Engineer: The target is the bacterial preprotein translocase subunit SecB: MKIQNSPLQYQGSLLNSLSIKQFIPKQDKISLSMSDYAIDLNFDILENANQVNEFMVRIEIGINNKGKKIPGYVISLKIDYLFQITSDDLDEATINNLKSMSAISIAIARLRSDLEHITQPYQFGAYSLPSIDMQDLFAQKKASINNL

The starting design is a 94-residue minibinder: PRTEVVTDSDGNRVEIQVPDADDLDGVRVRVRIDFPDGNVLDFAIRIIRQAGQWFVKFEGDINNLDDNKPEDARLFKRARKSVREAAAVLLAGQ

Structure prediction before any mutation:
């Protein structure tokens, strides 16, 4: 199959803040259950004031960072994923879908890879972000906006 | 705080209430757009500096517009263009 480029293009990322801590209780044996970490994720769309076709997805994520911590990593990360829309002839509905759904999905896929790479050299190895129910994420985000 | 008024390239009147601050990074400003057709939008933006460029985050009632409804999508598109032009004027020399 011959592919065509999407009008939505990822341009790069900018790491704003990162904290990685390791919580190891005093017990003789430690059992890690990284799939059980509580995860708090928020995202925002930021429009470039000078470049009409550029925007970024700002992600804030906390992993095992609130409530009762379990053994393993404690992570806080703020990162911007930069995007460009490369076509001038798209209708408004298409542009809105690219910004509100496609870009967020790409940003989360990049976040998963970045978290694996960032954690890989630590004693517990790479942390893989579990699969996220994207429909639930978008529904929760919409609900939080409507309640403001 | 001061009120800045910018007329955008489509003739919309954009009124911006800017707090007294030397650095606009992180600052929330109130925005009112009066469209020639009688529509009015009153909302806020947050101004953010990143990688040598200025970004805006839309806040407040403008986020209640439904991008899946054609009328709301058109109004939001008009607002985004007006804000980008007004922000470029406001942030010139920052």
């Amino acid at each position: 199959m011959k592919i065509q480029n999407s009008p939505l293009q990822y341009q790069g990322s900018l790491l704003n803040s990162l904290s990685i801590k390791q919580f190891i209780p005093k017990q003789d044996k430690i059992s890690l259950s990284m799939s059980d970490y509580a995860i708090d994720l928020n995202f925002d769309i930021l429009e470039n004031a000078n470049q009409v076709n550029e925007f970024m997805v700002r992600i804030e994520i906390g992993i095992n960072n609130k409530g009762k911590k379990i053994p393993g990593y404690v992570i806080s990360l703020k990162i911007d994923y930069l995007f460009q829309i490369t076509s001038d002839d798209l209708d408004e509905a298409t542009i809105n879908n690219l910004k509100s759904m496609s870009a967020i999905s790409i940003a989360i896929a990049r976040l998963r890879s970045d978290l694996e790479h960032i954690t890989q050299p630590y004693q517990f190895g790479a942390y893989s972000l579990p699969s996220i129910d994207m429909q639930d994420l978008f529904a929760q985000k919409k609900a939080s906006i409507n309640n403001l | 705080p001061r009120t800045e008024v910018v007329t955008d390239s489509d003739g919309n009147r954009v009124e911006i209430q800017v707090p007294d601050a030397d650095d606009l990074d992180g600052v929330r400003v109130r925005v009112r757009i009066d469209f020639p057709d009688g529509n009015v939008l009153d909302f806020a933006i947050r101004i953010i500096r990143q990688a040598g460029q200025w970004f805006v985050k839309f806040e407040g009632d403008i986020n209640n517009l439904d991008d899946n409804k054609p009328e709301d999508a058109r109004l939001f598109k008009r607002a985004r263009k007006s804000v980008r032009e007004a922000a470029a004027v406001l942030l010139a020399g920052q």

Where does it sit?

Analyst: Every structure and outcome here is a prediction, with no measured affinity behind it. The binder's fifth strand pairs with the target's backbone at E47 and A49. Binder I48, Q50 and F55 cover a hydrophobic patch formed by target L14, L46 and M56, while binder K57 reaches target D44. The binder's helix and a nearby loop meet a target helix at E92 and N96.

Engineer: What happens with I48→F and K57→N?

Analyst: Predicted affinity falls sharply, so the start remains the running best. I48 and K57 both lie against target L46, and K57 forms a salt bridge with target D44. Asparagine is shorter and uncharged, and phenylalanine may fit poorly, but the mutant cannot be placed reliably enough to describe its contacts.

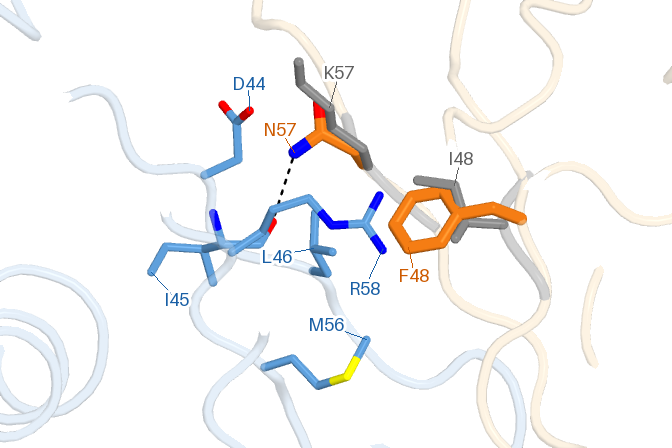
K57→N and I48→F near target D44 and L46, with old side chains gray, new ones orange and target residues blue. Throughout, dashed lines are the polar contacts of just the one model drawn; only those that persist from model to model count as bonds in the text.

Engineer: How about D67→P with F76→R?

Analyst: The modelled interface improves, and both mutations carry forward. On the binder's helix, F76 has no stable partner in the target, whereas arginine makes a salt bridge to target E92 and a hydrogen bond to target N96. Binder A73 also settles against E92. Proline keeps the loop's contact with N96 and may stiffen it, so either mutation could contribute.

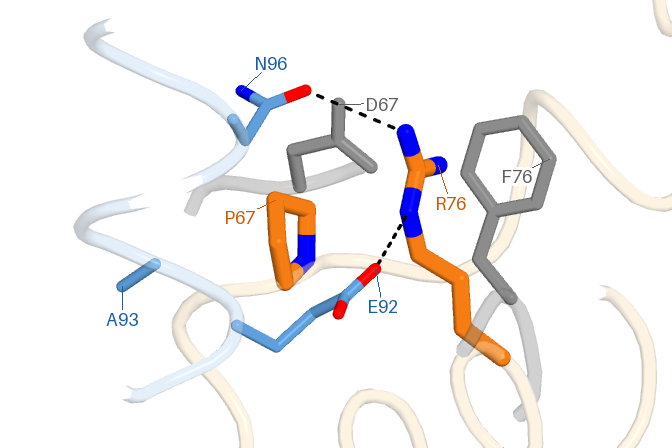
D67→P and F76→R beside target E92, A93 and N96.

Engineer: And V56→I together with D61→A?

Analyst: This design scores above the running best and replaces it. Isoleucine preserves the strand's backbone hydrogen bond to target E47, and its larger side chain reaches target A49. Binder R84 gains a salt bridge to E47 too. Loop position 61 has no lasting target contact before or after, so its share is unclear.

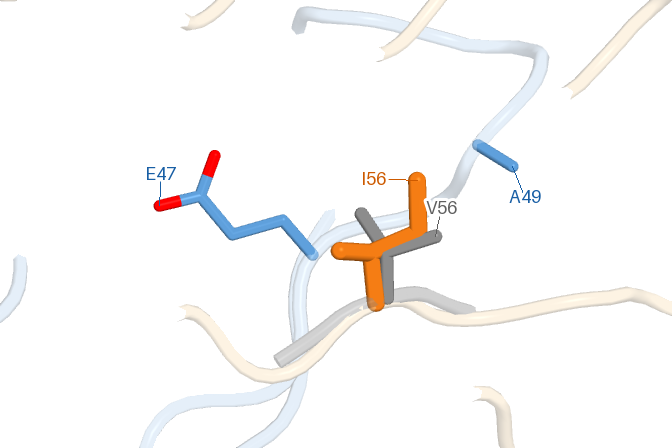
V56→I beside target E47 and A49.

Engineer: What do F55→Y and F58→V do on that strand?

Analyst: Predicted affinity is about level, and neither is kept. Tyrosine covers target L46, E47, N48 and M56 just as F55 does. Valine gives up F58's contact with E47, binder R84 loses its bridge there, and binder I56 leaves target A49. Those losses seem either tolerable or offset by the tyrosine.

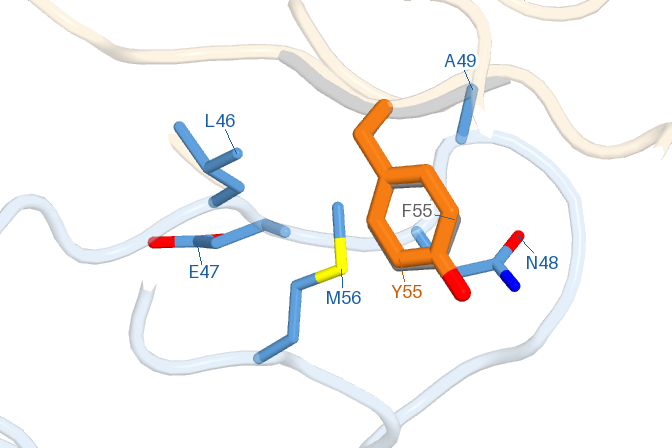
F55→Y among target L46, E47, N48 and M56.

Engineer: Suppose the mutations are P67→Q and R80→H.

Analyst: The pair is predicted to destabilize the complex and is dropped. Glutamine touches target N96 as proline does, but histidine only grazes target E47, where R80 on the helix makes a salt bridge. Binder R76 also loses its polar links to target E92 and N96. A less firmly held helix is a plausible explanation.

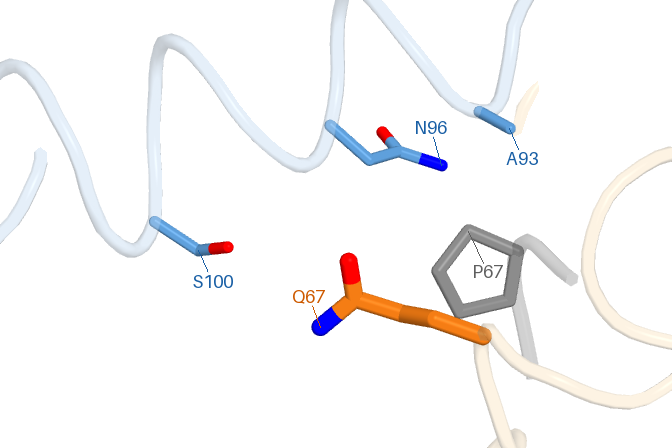
P67→Q near target A93, N96 and S100.

Engineer: Where does I56→Y with K57→R land?

Analyst: It scores about the same as the running best, which stays. Tyrosine retains the backbone bond and rests on target E47 and A49, while arginine reproduces lysine's contacts with target D44 and L46, salt bridge included. Binder W54 gains a hydrogen bond to target N50, but binder R80 loses its bridge to E47, so the changes may cancel.

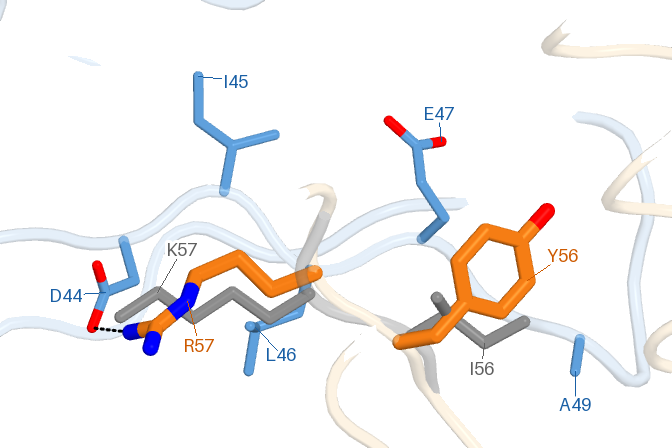
I56→Y and K57→R along target D44, L46, E47 and A49.

Engineer: What about Q50→M and F58→Q?

Analyst: The modelled interface deteriorates badly, and both are discarded. From the fourth strand, Q50 lies against target L14 and M56 while hydrogen bonding to target N16 and D80. Methionine keeps only the packing. Q58 leaves target E47, and binder R80 and R84 lose their bridges to it. The design with V58 tolerates losing that position's contact, so suspicion leans toward the missing amide at 50.

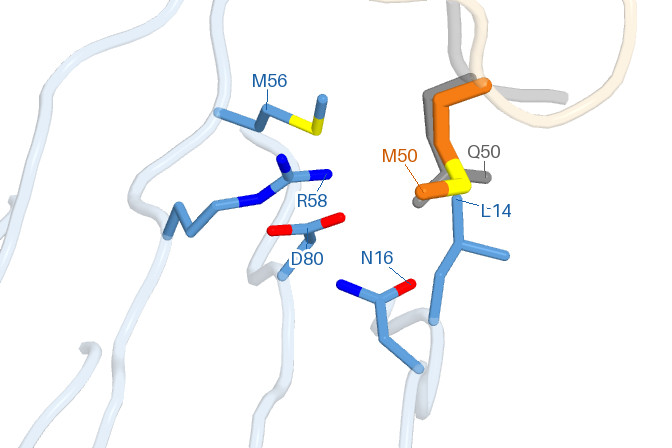
Q50→M among target L14, N16, M56 and D80.

Engineer: How does Q53→Y fare with I56→R?

Analyst: It scores far below the running best, which stands. Tyrosine trades Q53's hydrogen bond to target N48 for packing against target N48, N50 and Q51. Arginine keeps the backbone pairing but leaves target A49, and lies on target E47 without forming a salt bridge. Binder R84's bridge to E47 disappears as well. The new packing apparently cannot replace what is lost.

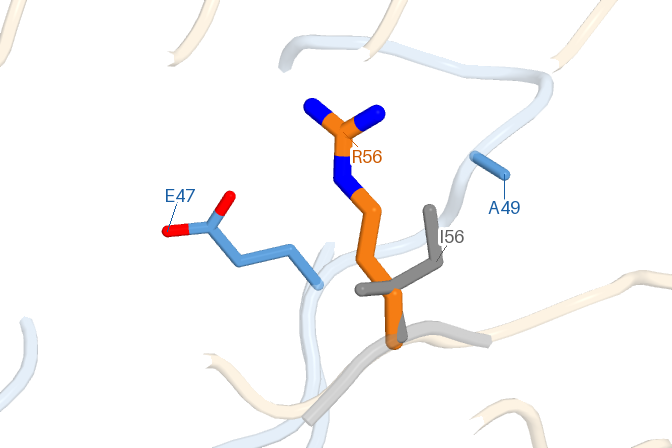
I56→R beside target E47 and A49.

Engineer: And exchanging the aromatics, W54→F and F55→W?

Analyst: The modelled interface holds steady, and the exchange is not adopted. Position 54 bonds to target A49 through its backbone, which either residue can do. W55 keeps phenylalanine's contacts and also reaches the target's own F55. There seems to be room for a larger ring, without evident benefit.

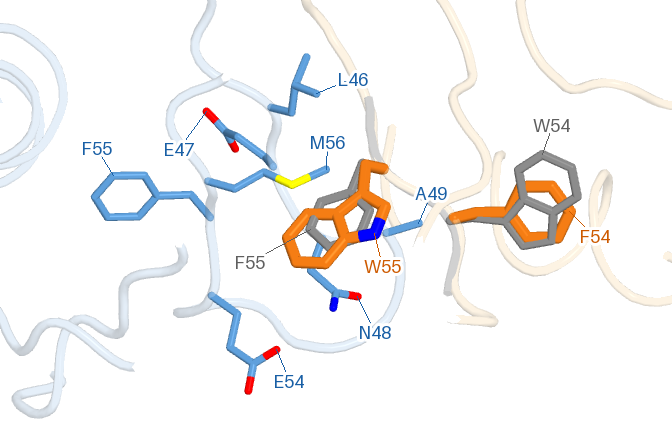
W54→F and F55→W near target L46, A49, F55 and M56.

Engineer: What comes of Q50→Y with N68→V?

Analyst: Predicted affinity falls steeply, leaving the running best in place. Tyrosine presses on target L14, M56 and D80, but glutamine's hydrogen bonds to target N16 and D80 are gone. Loop position 68 only brushes target A93 either way. The lost bonds are the likelier cause, though valine could affect the loop's shape.

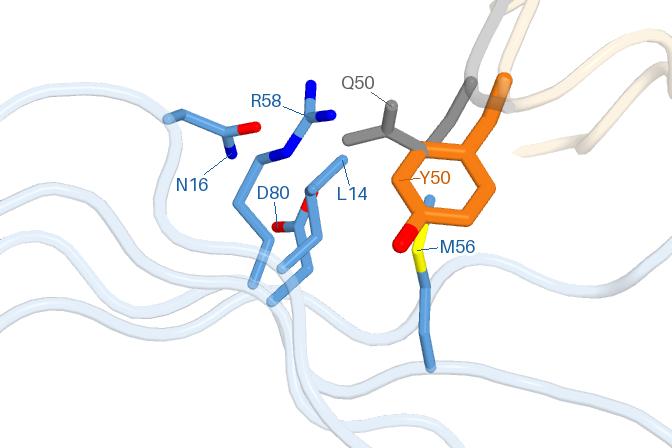
Q50→Y among target L14, N16, M56 and D80.

Engineer: Take F55→K with R80→H.

Analyst: This design is predicted to destabilize the complex greatly and is set aside. Lysine still touches target E47 and N48 but abandons target L46 and M56, hydrophobic residues ill suited to a charged tip. Histidine again forfeits the bridge to E47, and binder Q50 loses its bond to target N16. Both mutations may share the blame.

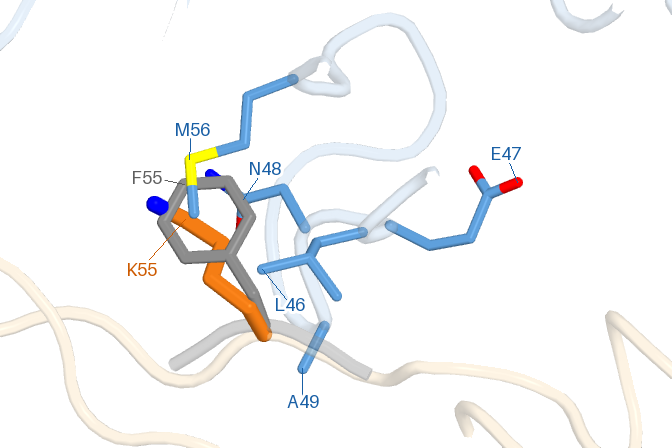
F55→K among target L46, E47, N48 and M56.

Engineer: What is the result of I16→L and F58→Y?

Analyst: Predicted affinity rises, making this the running best. The contacts do not explain why. Position 16, on the second strand, has no persistent target contact, and Y58 rests on target E47 as F58 does, while binder R84 loses both its bridge to E47 and its proximity to the like-charged target K99. A hydroxyl may suit that polar surface, but this is conjecture.

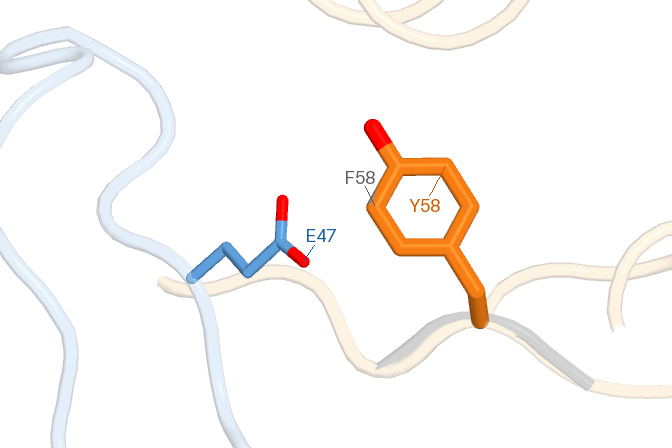
F58→Y beside target E47.

Engineer: How do F55→S and R76→L compare with that?

Analyst: The design scores below it and is not retained. Little serine reaches only target L46, giving up the ring's contacts with target E47, N48 and M56. Leucine leans on target E92 but cannot supply arginine's hydrogen bond to target N96. Either loss could matter.

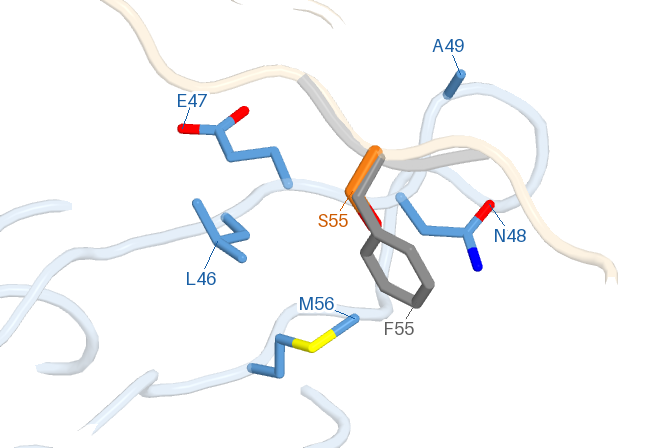
F55→S near target L46, E47, N48 and M56.

Engineer: And F55→V with R84→L?

Analyst: Here the modelled interface deteriorates severely, so neither carries forward. Valine holds target L46 and E47 but falls short of target N48 and M56. On the helix, leucine keeps R84's contact with target V52 and adds target A49. The visible loss is at 55, although removing a positive charge near E47 may also cost something.

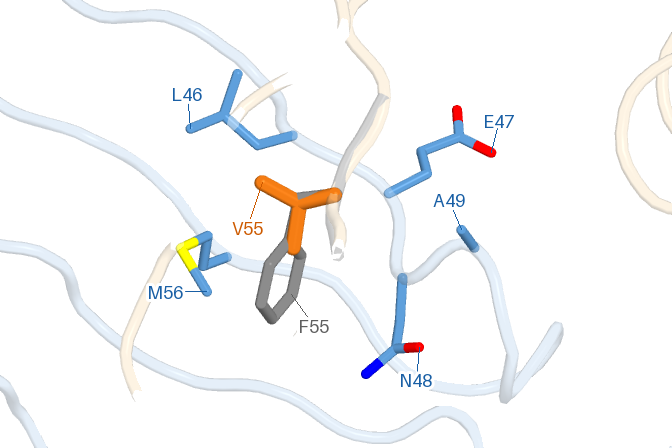
F55→V among target L46, E47, N48 and M56.

Engineer: What if R84→L comes with Q50→W instead?

Analyst: Predicted affinity falls, and the running best is unchanged. Tryptophan covers target L14 and M56, extends to target L82 and still hydrogen bonds to target D80, but loses target N16. L84 again touches target A49 and V52. Keeping the D80 bond may explain a milder drop than with methionine or tyrosine, though the accompanying mutations differ.

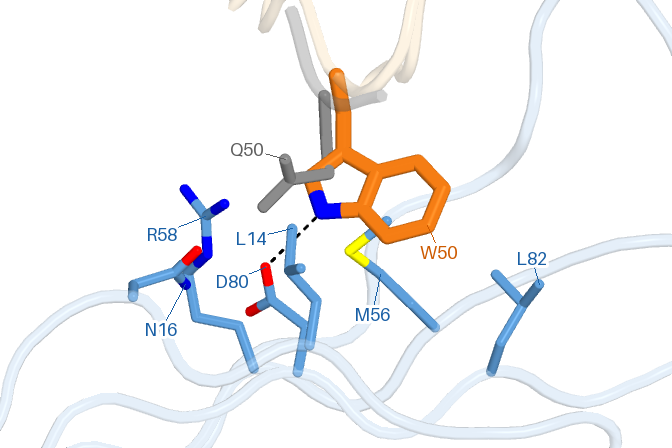
Q50→W among target L14, N16, M56, D80 and L82.

Engineer: How does F55→V do alongside K77→R?

Analyst: The combination is predicted to destabilize the complex and is left behind. Valine once more misses target N48 and M56. On the helix, R77 only skims target E92, where lysine packs, while binder P67 and R76 gain contact with it. The drop is smaller than with F55→V and R84→L, suggesting that the partner mutation matters too.

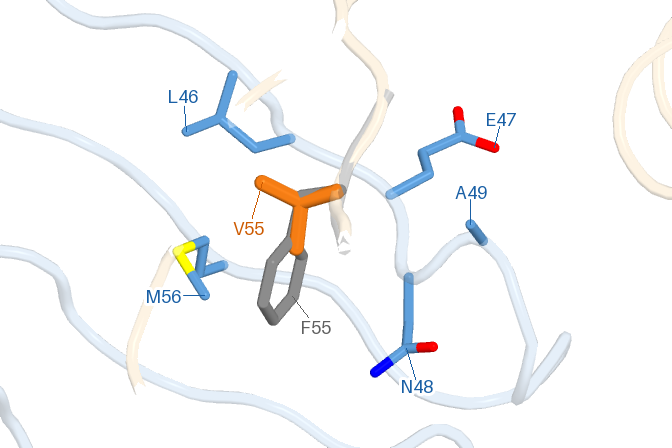
F55→V near target L46, N48, A49 and M56.

Engineer: What about F55→L with K57→Y?

Analyst: That design scores far below the running best and is not kept. Leucine touches the same target residues as phenylalanine. Tyrosine stays against target D44 and L46, but a hydrogen bond replaces the salt bridge. Losing the charge is a reasonable explanation, consistent with the designs carrying N57 and R57, though the missing ring at 55 could contribute.

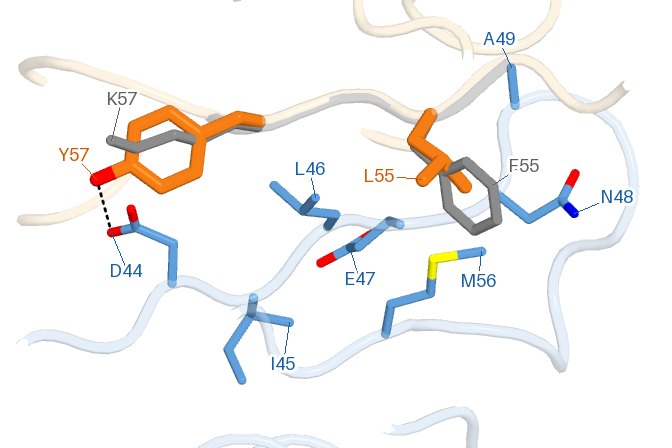
F55→L and K57→Y along target D44, L46, N48 and M56.

Engineer: Which design is best overall?

Analyst: The one carrying I16→L, V56→I, F58→Y, D61→A, D67→P and F76→R, whose predicted affinity is far above the start's and whose interface is modelled with confidence: PRTEVVTDSDGNRVELQVPDADDLDGVRVRVRIDFPDGNVLDFAIRIIRQAGQWFIKYEGAINNLDPNKPEDARLRKRARKSVREAAAVLLAGQ

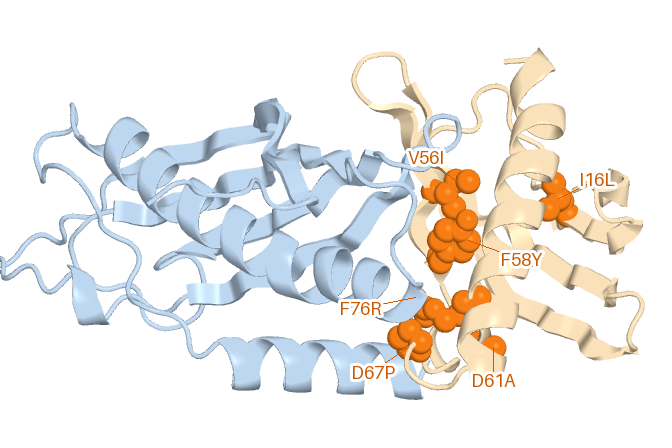
The final complex, with the target pale blue, the binder pale orange and side chains that differ from the start as orange spheres.

Engineer: So what does this target want from a binder?

Analyst: The predictions favor a strand whose backbone at binder positions 54 and 56 pairs with target A49 and E47. Since the mutations come in pairs, individual side-chain preferences are inferences. Binder 55 appears to need an aromatic ring over target L46 and M56, with phenylalanine, tyrosine and tryptophan all accommodated. Binder 57 suits lysine or arginine, facing target D44. Binder 50 does best as glutamine, which combines packing with hydrogen bonds to target N16 and D80.

Around that core, the favored design has isoleucines at 48 and 56, tyrosine at 58, proline at 67, and arginines at 76 and 80 facing target N96 and E47. The predictions argue against small, aliphatic or charged residues at 55, neutral ones at 57, hydrophobic replacements for the amide at 50, and stripping arginines from the binder's helix.